Nanobody mutations against nucleoid-associated protein F4X22_06985

How does a binder cover a helix that mixes greasy side chains with acidic ones, while also meeting the polar backbone of a nearby loop? This site on nucleoid-associated protein F4X22_06985, from Gemmatimonadota, poses that problem. All structures and binding effects here are computed, not measured.

Target sequence: MQSRMSEMQEKLERETMTAASGGGMVEVTVDGQGNIKGVSIDPSAVDPEEVEMLEDLIVAAASAAQQRAKDRMESEMRQAAGGLPLPGLGNFLGRP

Starting nanobody: AVQLQASGGGFVQPGGSLRLSCAASGFTSEFTMVGWFRQAPGKEREFVSAIFLFLDRPYYADSVKGRFTISRDNSKNTVYLQMNSLRAEDTATYYCAALELDLSLKPEDYDYWGQGTQVTVSS

A model of the two together, with the target as the first chain:
Amino acid sequence: MQSRMSEMQEKLERETMTAASGGGMVEVTVDGQGNIKGVSIDPSAVDPEEVEMLEDLIVAAASAAQQRAKDRMESEMRQAAGGLPLPGLGNFLGRP
Amino acid sequence: AVQLQASGGGFVQPGGSLRLSCAASGFTSEFTMVGWFRQAPGKEREFVSAIFLFLDRPYYADSVKGRFTISRDNSKNTVYLQMNSLRAEDTATYYCAALELDLSLKPEDYDYWGQGTQVTVSS
Repeated sequence: MQSRMSEMQEKLERETMTAASGGGMVEVTVDGQGNIKGVSIDPSAVDPEEVEMLEDLIVAAASAAQQRAKDRMESEMRQAAGGLPLPGLGNFLGRP
Repeated sequence: AVQLQASGGGFVQPGGSLRLSCAASGFTSEFTMVGWFRQAPGKEREFVSAIFLFLDRPYYADSVKGRFTISRDNSKNTVYLQMNSLRAEDTATYYCAALELDLSLKPEDYDYWGQGTQVTVSS
């Protein structure tokens, strides 16, 4: 169990997941623990008169990417625990 | 199933006020936007106001800036549109809509729609 969990954590740290907002104008990439690894912004989304909208697009994409990482981690923890539910375990192992 | 219920419409004289409510139920987590759109007869549905729920940041169409205020009550999953200084051209059916894990001011981008509530501004 512990050795398998350590191996799983290392696997999740190597994985990345990407989510987008605004029809692809902003993309955020996270690792399997939900750590943000990159932001990609389409130049068409860059308007000095609408900076707050760009900020909100980034938050939306980041939240979506971190949710995917949380869901992936919970699925992996469930399989490592033999299929039993482990509510809240993702909160101990990673942060969205 | 996600359900959005718009209410609070009515008949009001020019210069009057109304407050619309959009109550959400049955949704998955992670709505990021709730918006108000309106449609007058023979016209396309147009953006009125929306709120980005992660930061409570409001957005307004130019035609309603300064007159309308969007807000929310997290404990009740309800978004409000306070409409002041109403004009005849505000007459329309008002719809609330919601968007998951994204941001847009375009009606065609919204995933969930409530039934409309009629607002009529006339002498």

Numbering is sequential along each chain, with no antibody scheme. The baseline is the best design so far.

Problem: Binder Leu103, in CDR3, rests against target Met53, Asp56 and Leu57. Say we make Leu103→Ile. Gain, loss, or no real change in predicted binding?

Solution: No real change, so leucine stays. Isoleucine trades Met53 for target Ala60, which binder Phe52 stops touching. The similar side chain seems just to redistribute the packing.

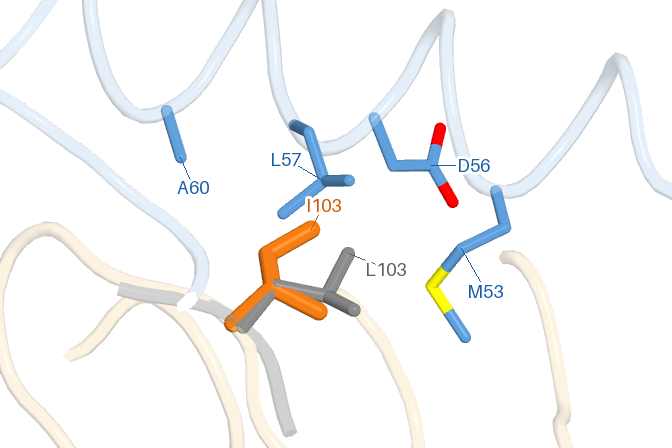
Leu103→Ile, with the old side chain gray, the new one orange, and target Met53, Asp56, Leu57 and Ala60 blue. Throughout, dashed lines are the polar contacts of just the one model drawn; the text goes by what most predictions agree on, which may be fewer bonds.

Problem: Binder Phe52, in CDR2, covers Asp56, Val59 and Ala60 on the target helix. Does Phe52→Asn sacrifice predicted binding strength?

Solution: Yes, a great deal. No reliable bound structure emerges. A small polar amide probably cannot replace the ring's broad nonpolar surface.

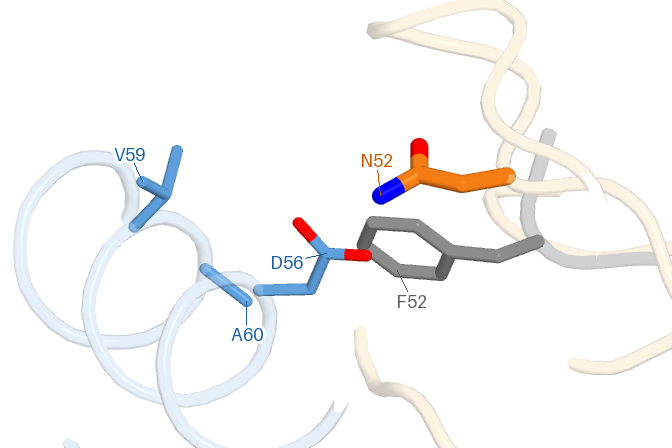
Phe52→Asn beside target Asp56, Val59 and Ala60.

Problem: Is Phe52→Arg, replacing the same ring beside target Asp56, predicted to bind more tightly than the baseline?

Solution: No, far less tightly, and its placement is uncertain. Arginine could in principle pair with aspartate, but its charge likely suits Val59 and Ala60 poorly.

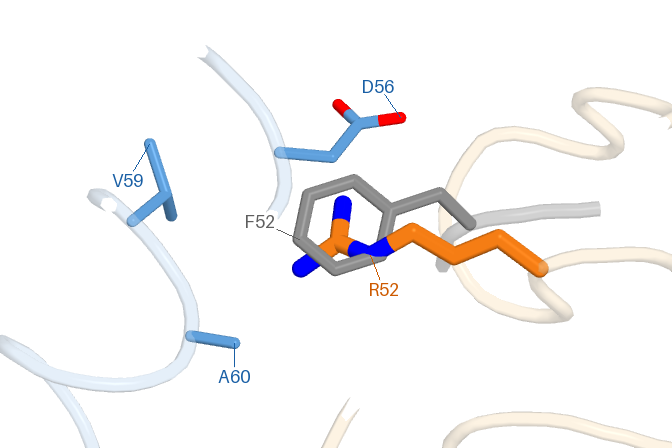
Phe52→Arg beside target Asp56, Val59 and Ala60.

Problem: Binder Tyr59, in CDR2, leans on target Met53 and hydrogen-bonds to Asp56. How is predicted binding affected by Tyr59→Thr?

Solution: Negatively. The complex cannot be modelled with confidence. Threonine keeps a hydroxyl but presumably lacks the reach to use it.

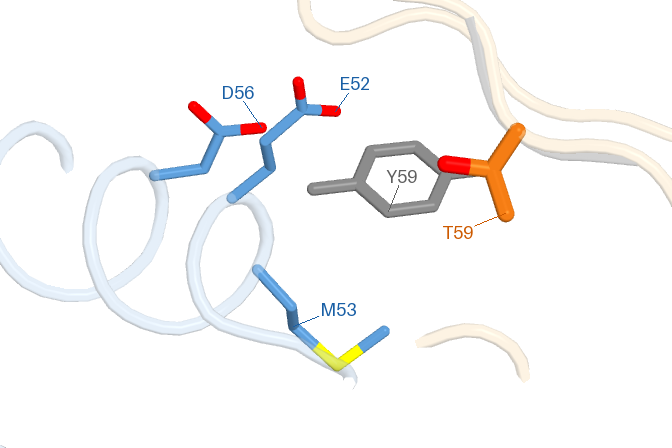
Tyr59→Thr laid onto the baseline pose, with target Glu52, Met53 and Asp56.

Problem: Say Tyr59→Val replaces that same partner of target Met53 and Asp56. Gain, loss, or no real change?

Solution: A large predicted loss, with no dependable pose. Valine has neither ring nor hydroxyl, so it probably forfeits both interactions.

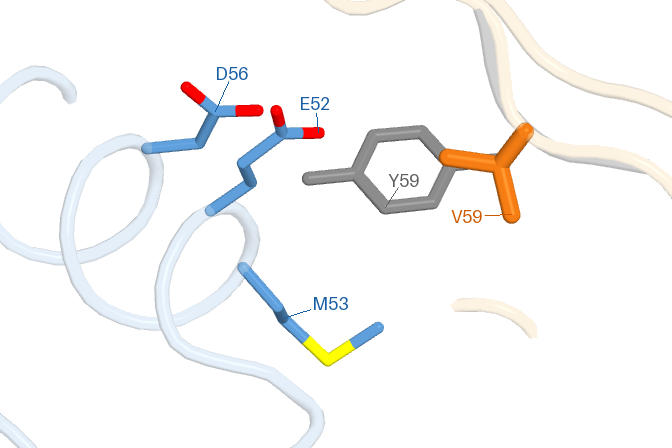
Tyr59→Val laid onto the baseline pose, with target Glu52, Met53 and Asp56.

Problem: Does Tyr59→Asn, offering those target residues an amide, sacrifice predicted strength?

Solution: Yes, and the binding geometry is again unsettled. All three replacements are shorter than tyrosine, suggesting that this position needs its combination of reach, packing and hydrogen bonding.

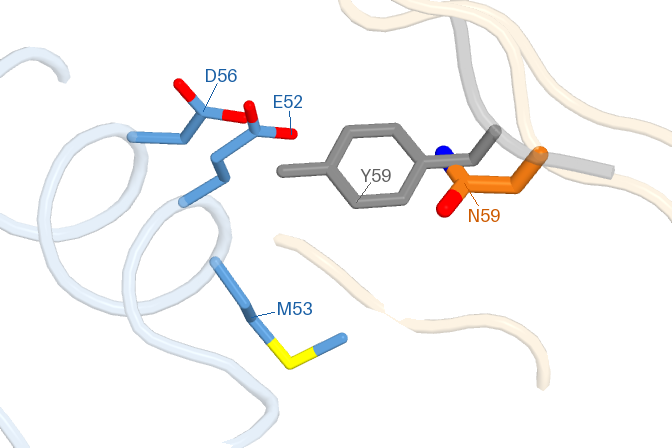
Tyr59→Asn near target Glu52, Met53 and Asp56.

Problem: Binder Asp102, in CDR3, touches target Ser21 and hydrogen-bonds to the backbone of Gly22, in a loop. Is Asp102→Ile expected to bind more tightly than the baseline?

Solution: No, far less tightly. There is no trustworthy structure to inspect, but a hydrocarbon side chain cannot make that hydrogen bond, which may explain the loss.

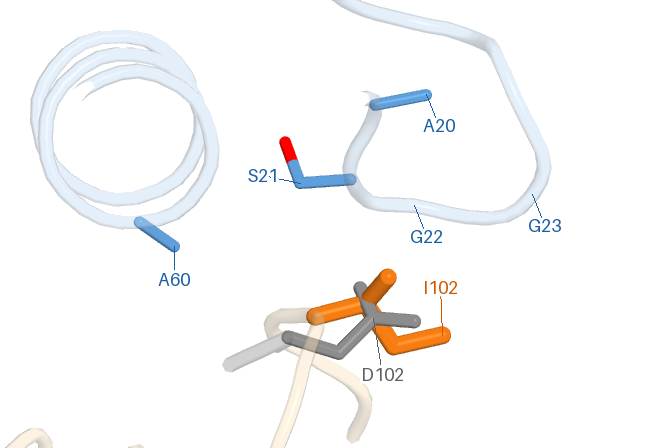
Asp102→Ile laid onto the baseline pose, near target Ala20, Ser21 and Gly22.

Problem: How is predicted binding affected by Phe52→Lys, at the binder ring covering target Asp56, Val59 and Ala60?

Solution: Very negatively, with no convincing pose. Like asparagine and arginine, lysine apparently makes a poor substitute for a flat hydrophobic face.

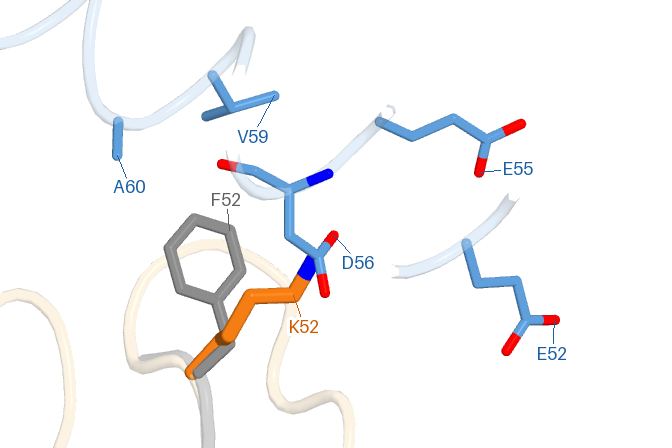
Phe52→Lys laid onto the baseline pose, near target Asp56, Val59 and Ala60.

Problem: Binder Phe54, in CDR2, lies against target Val59 and Ser63. Say we make Phe54→Leu. Gain, loss, or no real change?

Solution: A predicted gain, and Leu54 joins the baseline. It keeps the Val59 contact and gives up Ser63. The smaller side chain may fit more comfortably, though the contacts alone do not explain the improvement.

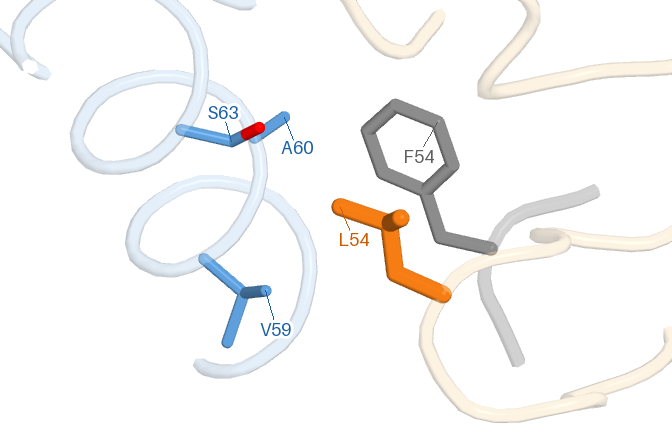
Phe54→Leu beside target Val59, Ala60 and Ser63.

Problem: Binder Glu30, in CDR1, only grazes target Gln67. Does Glu30→Arg sacrifice binding strength?

Solution: No, predicted strength improves, and Arg30 is carried forward. It settles against Gln67 and forms a salt bridge with target Asp71. Reversing the charge plausibly turns an unfavorable neighbor into a partner.

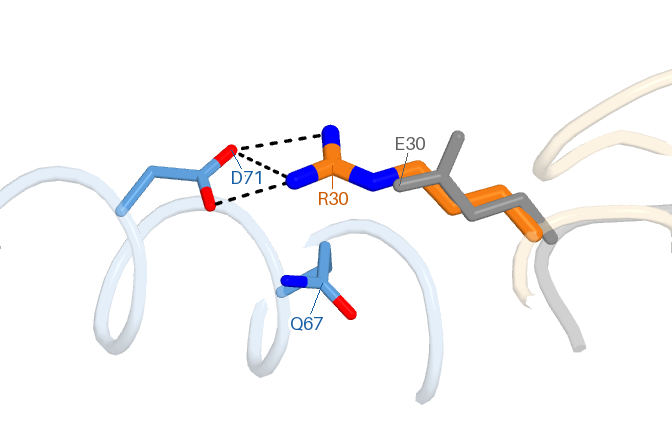
Glu30→Arg beside target Gln67 and Asp71.

Problem: With Leu54 and Arg30 in place, binder Phe52 still covers target Asp56, Val59 and Ala60. Is Phe52→Lys predicted to bind more tightly than this baseline?

Solution: No, far less tightly, again without a reliable pose. The gains elsewhere do not seem to make the ring dispensable.

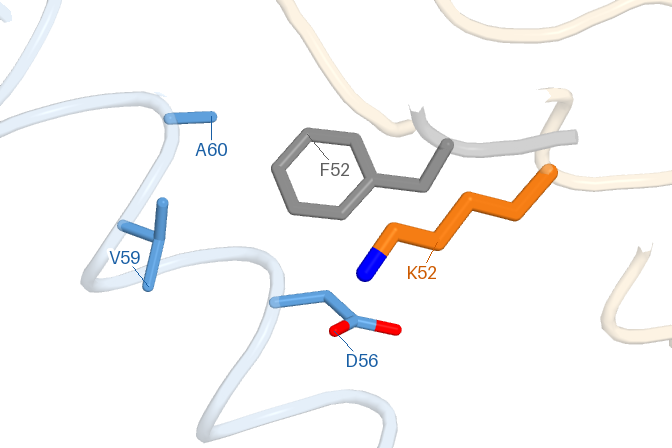
Phe52→Lys beside target Asp56, Val59 and Ala60.

Problem: Binder Leu101, in CDR3, now sits against target Ala64 and Gln67. How is predicted binding affected by Leu101→Gly?

Solution: Negatively. Glycine merely brushes target Ala20, Ala60 and Ala64. Removing the side chain likely leaves this patch uncovered and may loosen the binder's loop.

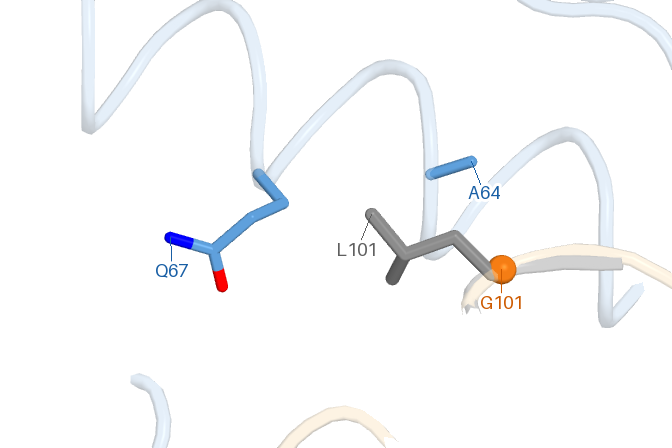
Leu101→Gly beside target Ala64 and Gln67.

Problem: Say we make Asp102→Ser, where the binder meets target Ser21 and the Gly22 backbone. Gain, loss, or no real change?

Solution: A large predicted loss. Serine hydrogen-bonds to the backbone of target Ala20 instead, and binder Arg57 loses its salt bridge with target Glu55. Taken with isoleucine, this suggests that aspartate's particular geometry and charge matter, beyond polarity alone.

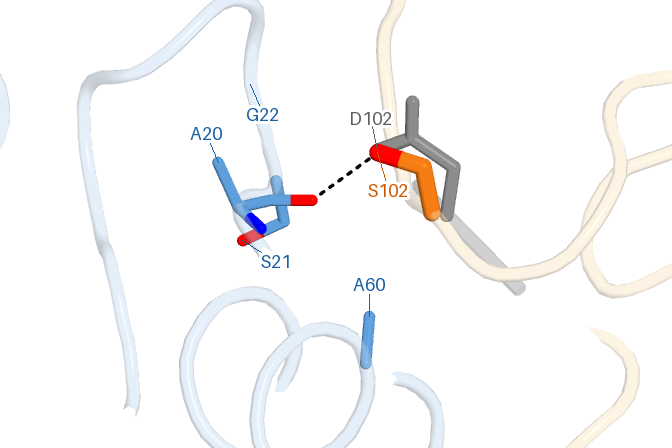
Asp102→Ser near target Ala20, Ser21 and Gly22.

Problem: Binder Arg30 contacts target Gln67 and pairs with Asp71. Does Arg30→Gln sacrifice predicted strength?

Solution: Yes. Glutamine hardly reaches Gln67 and makes no salt bridge. Both it and glutamate trail arginine, which points to a preference for a long, positive side chain.

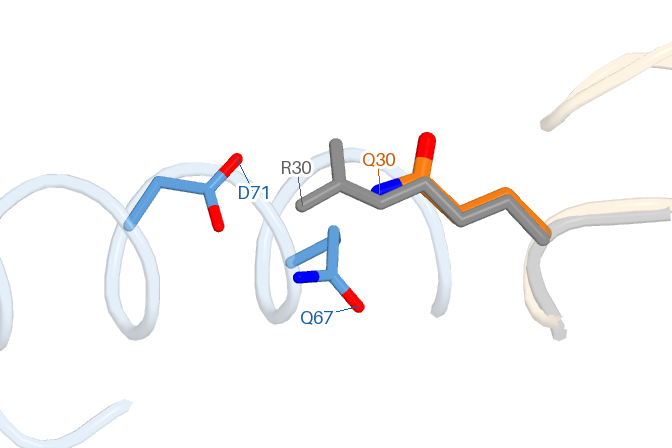
Arg30→Gln beside target Gln67 and Asp71.

Problem: Leu101→Ile reshapes the binder side chain lying on target Ala64 and Gln67. Is this design expected to bind more tightly than the baseline?

Solution: No, far less tightly. Isoleucine only skims target Ala20, and binder Arg30 loses its packing against Gln67. Branching next to the backbone may disturb the loop's fit, which could explain why it costs more than glycine.

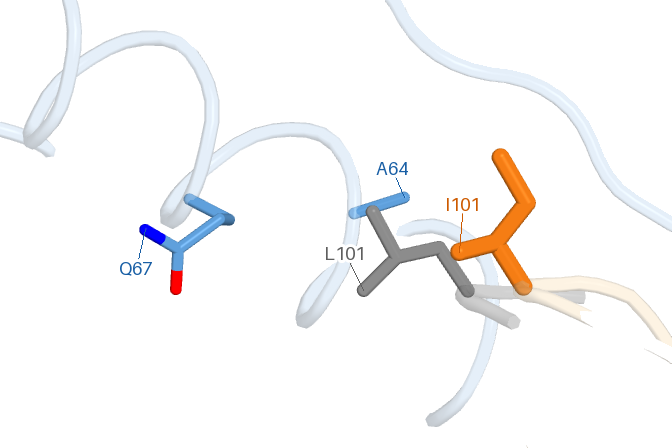
Leu101→Ile beside target Ala64 and Gln67.

Problem: Binder Arg57, in CDR2, forms salt bridges with target Glu52, Glu55 and Asp56. How is predicted binding affected by Arg57→Pro?

Solution: Very negatively. Only a faint contact with Asp56 remains. Proline has no charge to offer the acidic cluster and may also distort the backbone, and this design cannot separate the two effects.

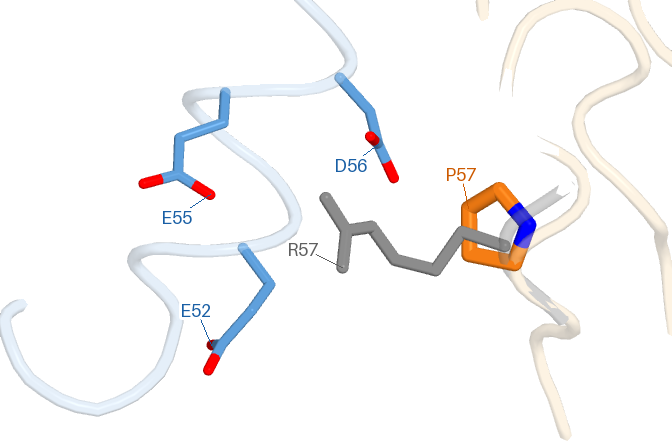
Arg57→Pro beside target Glu52, Glu55 and Asp56.

Problem: In the current baseline, binder Leu103 touches target Asp56 and Leu57. Say we make Leu103→Phe. Gain, loss, or no real change?

Solution: A predicted gain, and Phe103 is kept. It holds both contacts, adds target Met53, and hydrogen-bonds through its backbone to that of target Gly22. Binder Arg57 and Tyr59 gain hydrogen bonds to the backbone of target Glu52, while binder Leu105 loses touch with Met53. The ring probably fills this space better than leucine or isoleucine, reseating its neighbors.

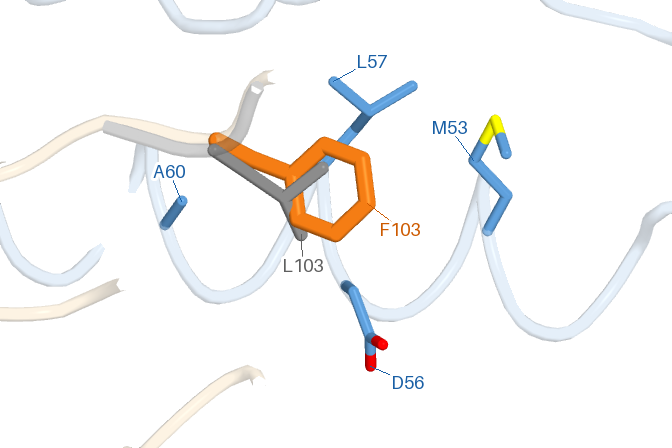
Leu103→Phe beside target Met53, Asp56, Leu57 and Ala60.

The best design overall combines Glu30→Arg, Phe54→Leu and Leu103→Phe. It is predicted to bind far better than the start, and its interface is modelled with confidence.

Final nanobody: AVQLQASGGGFVQPGGSLRLSCAASGFTSRFTMVGWFRQAPGKEREFVSAIFLLLDRPYYADSVKGRFTISRDNSKNTVYLQMNSLRAEDTATYYCAALELDFSLKPEDYDYWGQGTQVTVSS

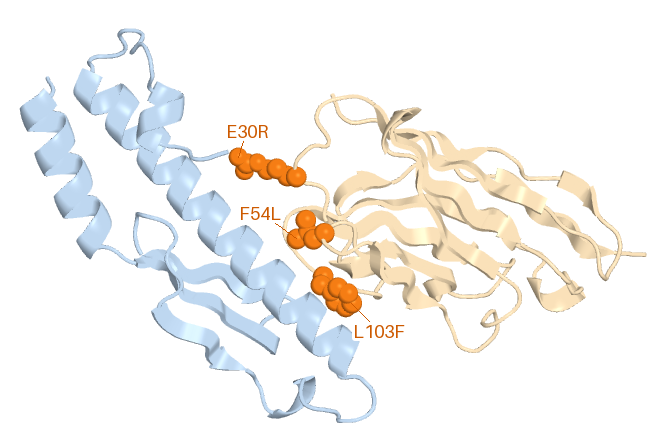
The final complex, with the target pale blue, the binder pale orange, and the side chains that differ from the start as orange spheres.

What does this target want from a binder? The predictions favor hydrophobic side chains along its helix, with positive charge at either end. On the binder, that means aromatic Phe52 over target Val59 and Ala60, aromatic Phe103 against Met53 and Leu57, the smaller Leu54 beside Val59, and Leu101 on Ala64 and Gln67. Binder Arg57 meets the acidic cluster at one end, and Arg30 meets target Asp71 at the other. Binder Tyr59 and Asp102 supply hydrogen bonds to target Asp56 and the Gly22 backbone, respectively.

The predictions argue against polar or charged residues at binder position 52, short side chains at 59, glycine or isoleucine at 101, and giving up Asp102 or either of those arginines. Shape appears to count as much as chemical class: swapping leucine for isoleucine is about neutral at 103 but very costly at 101.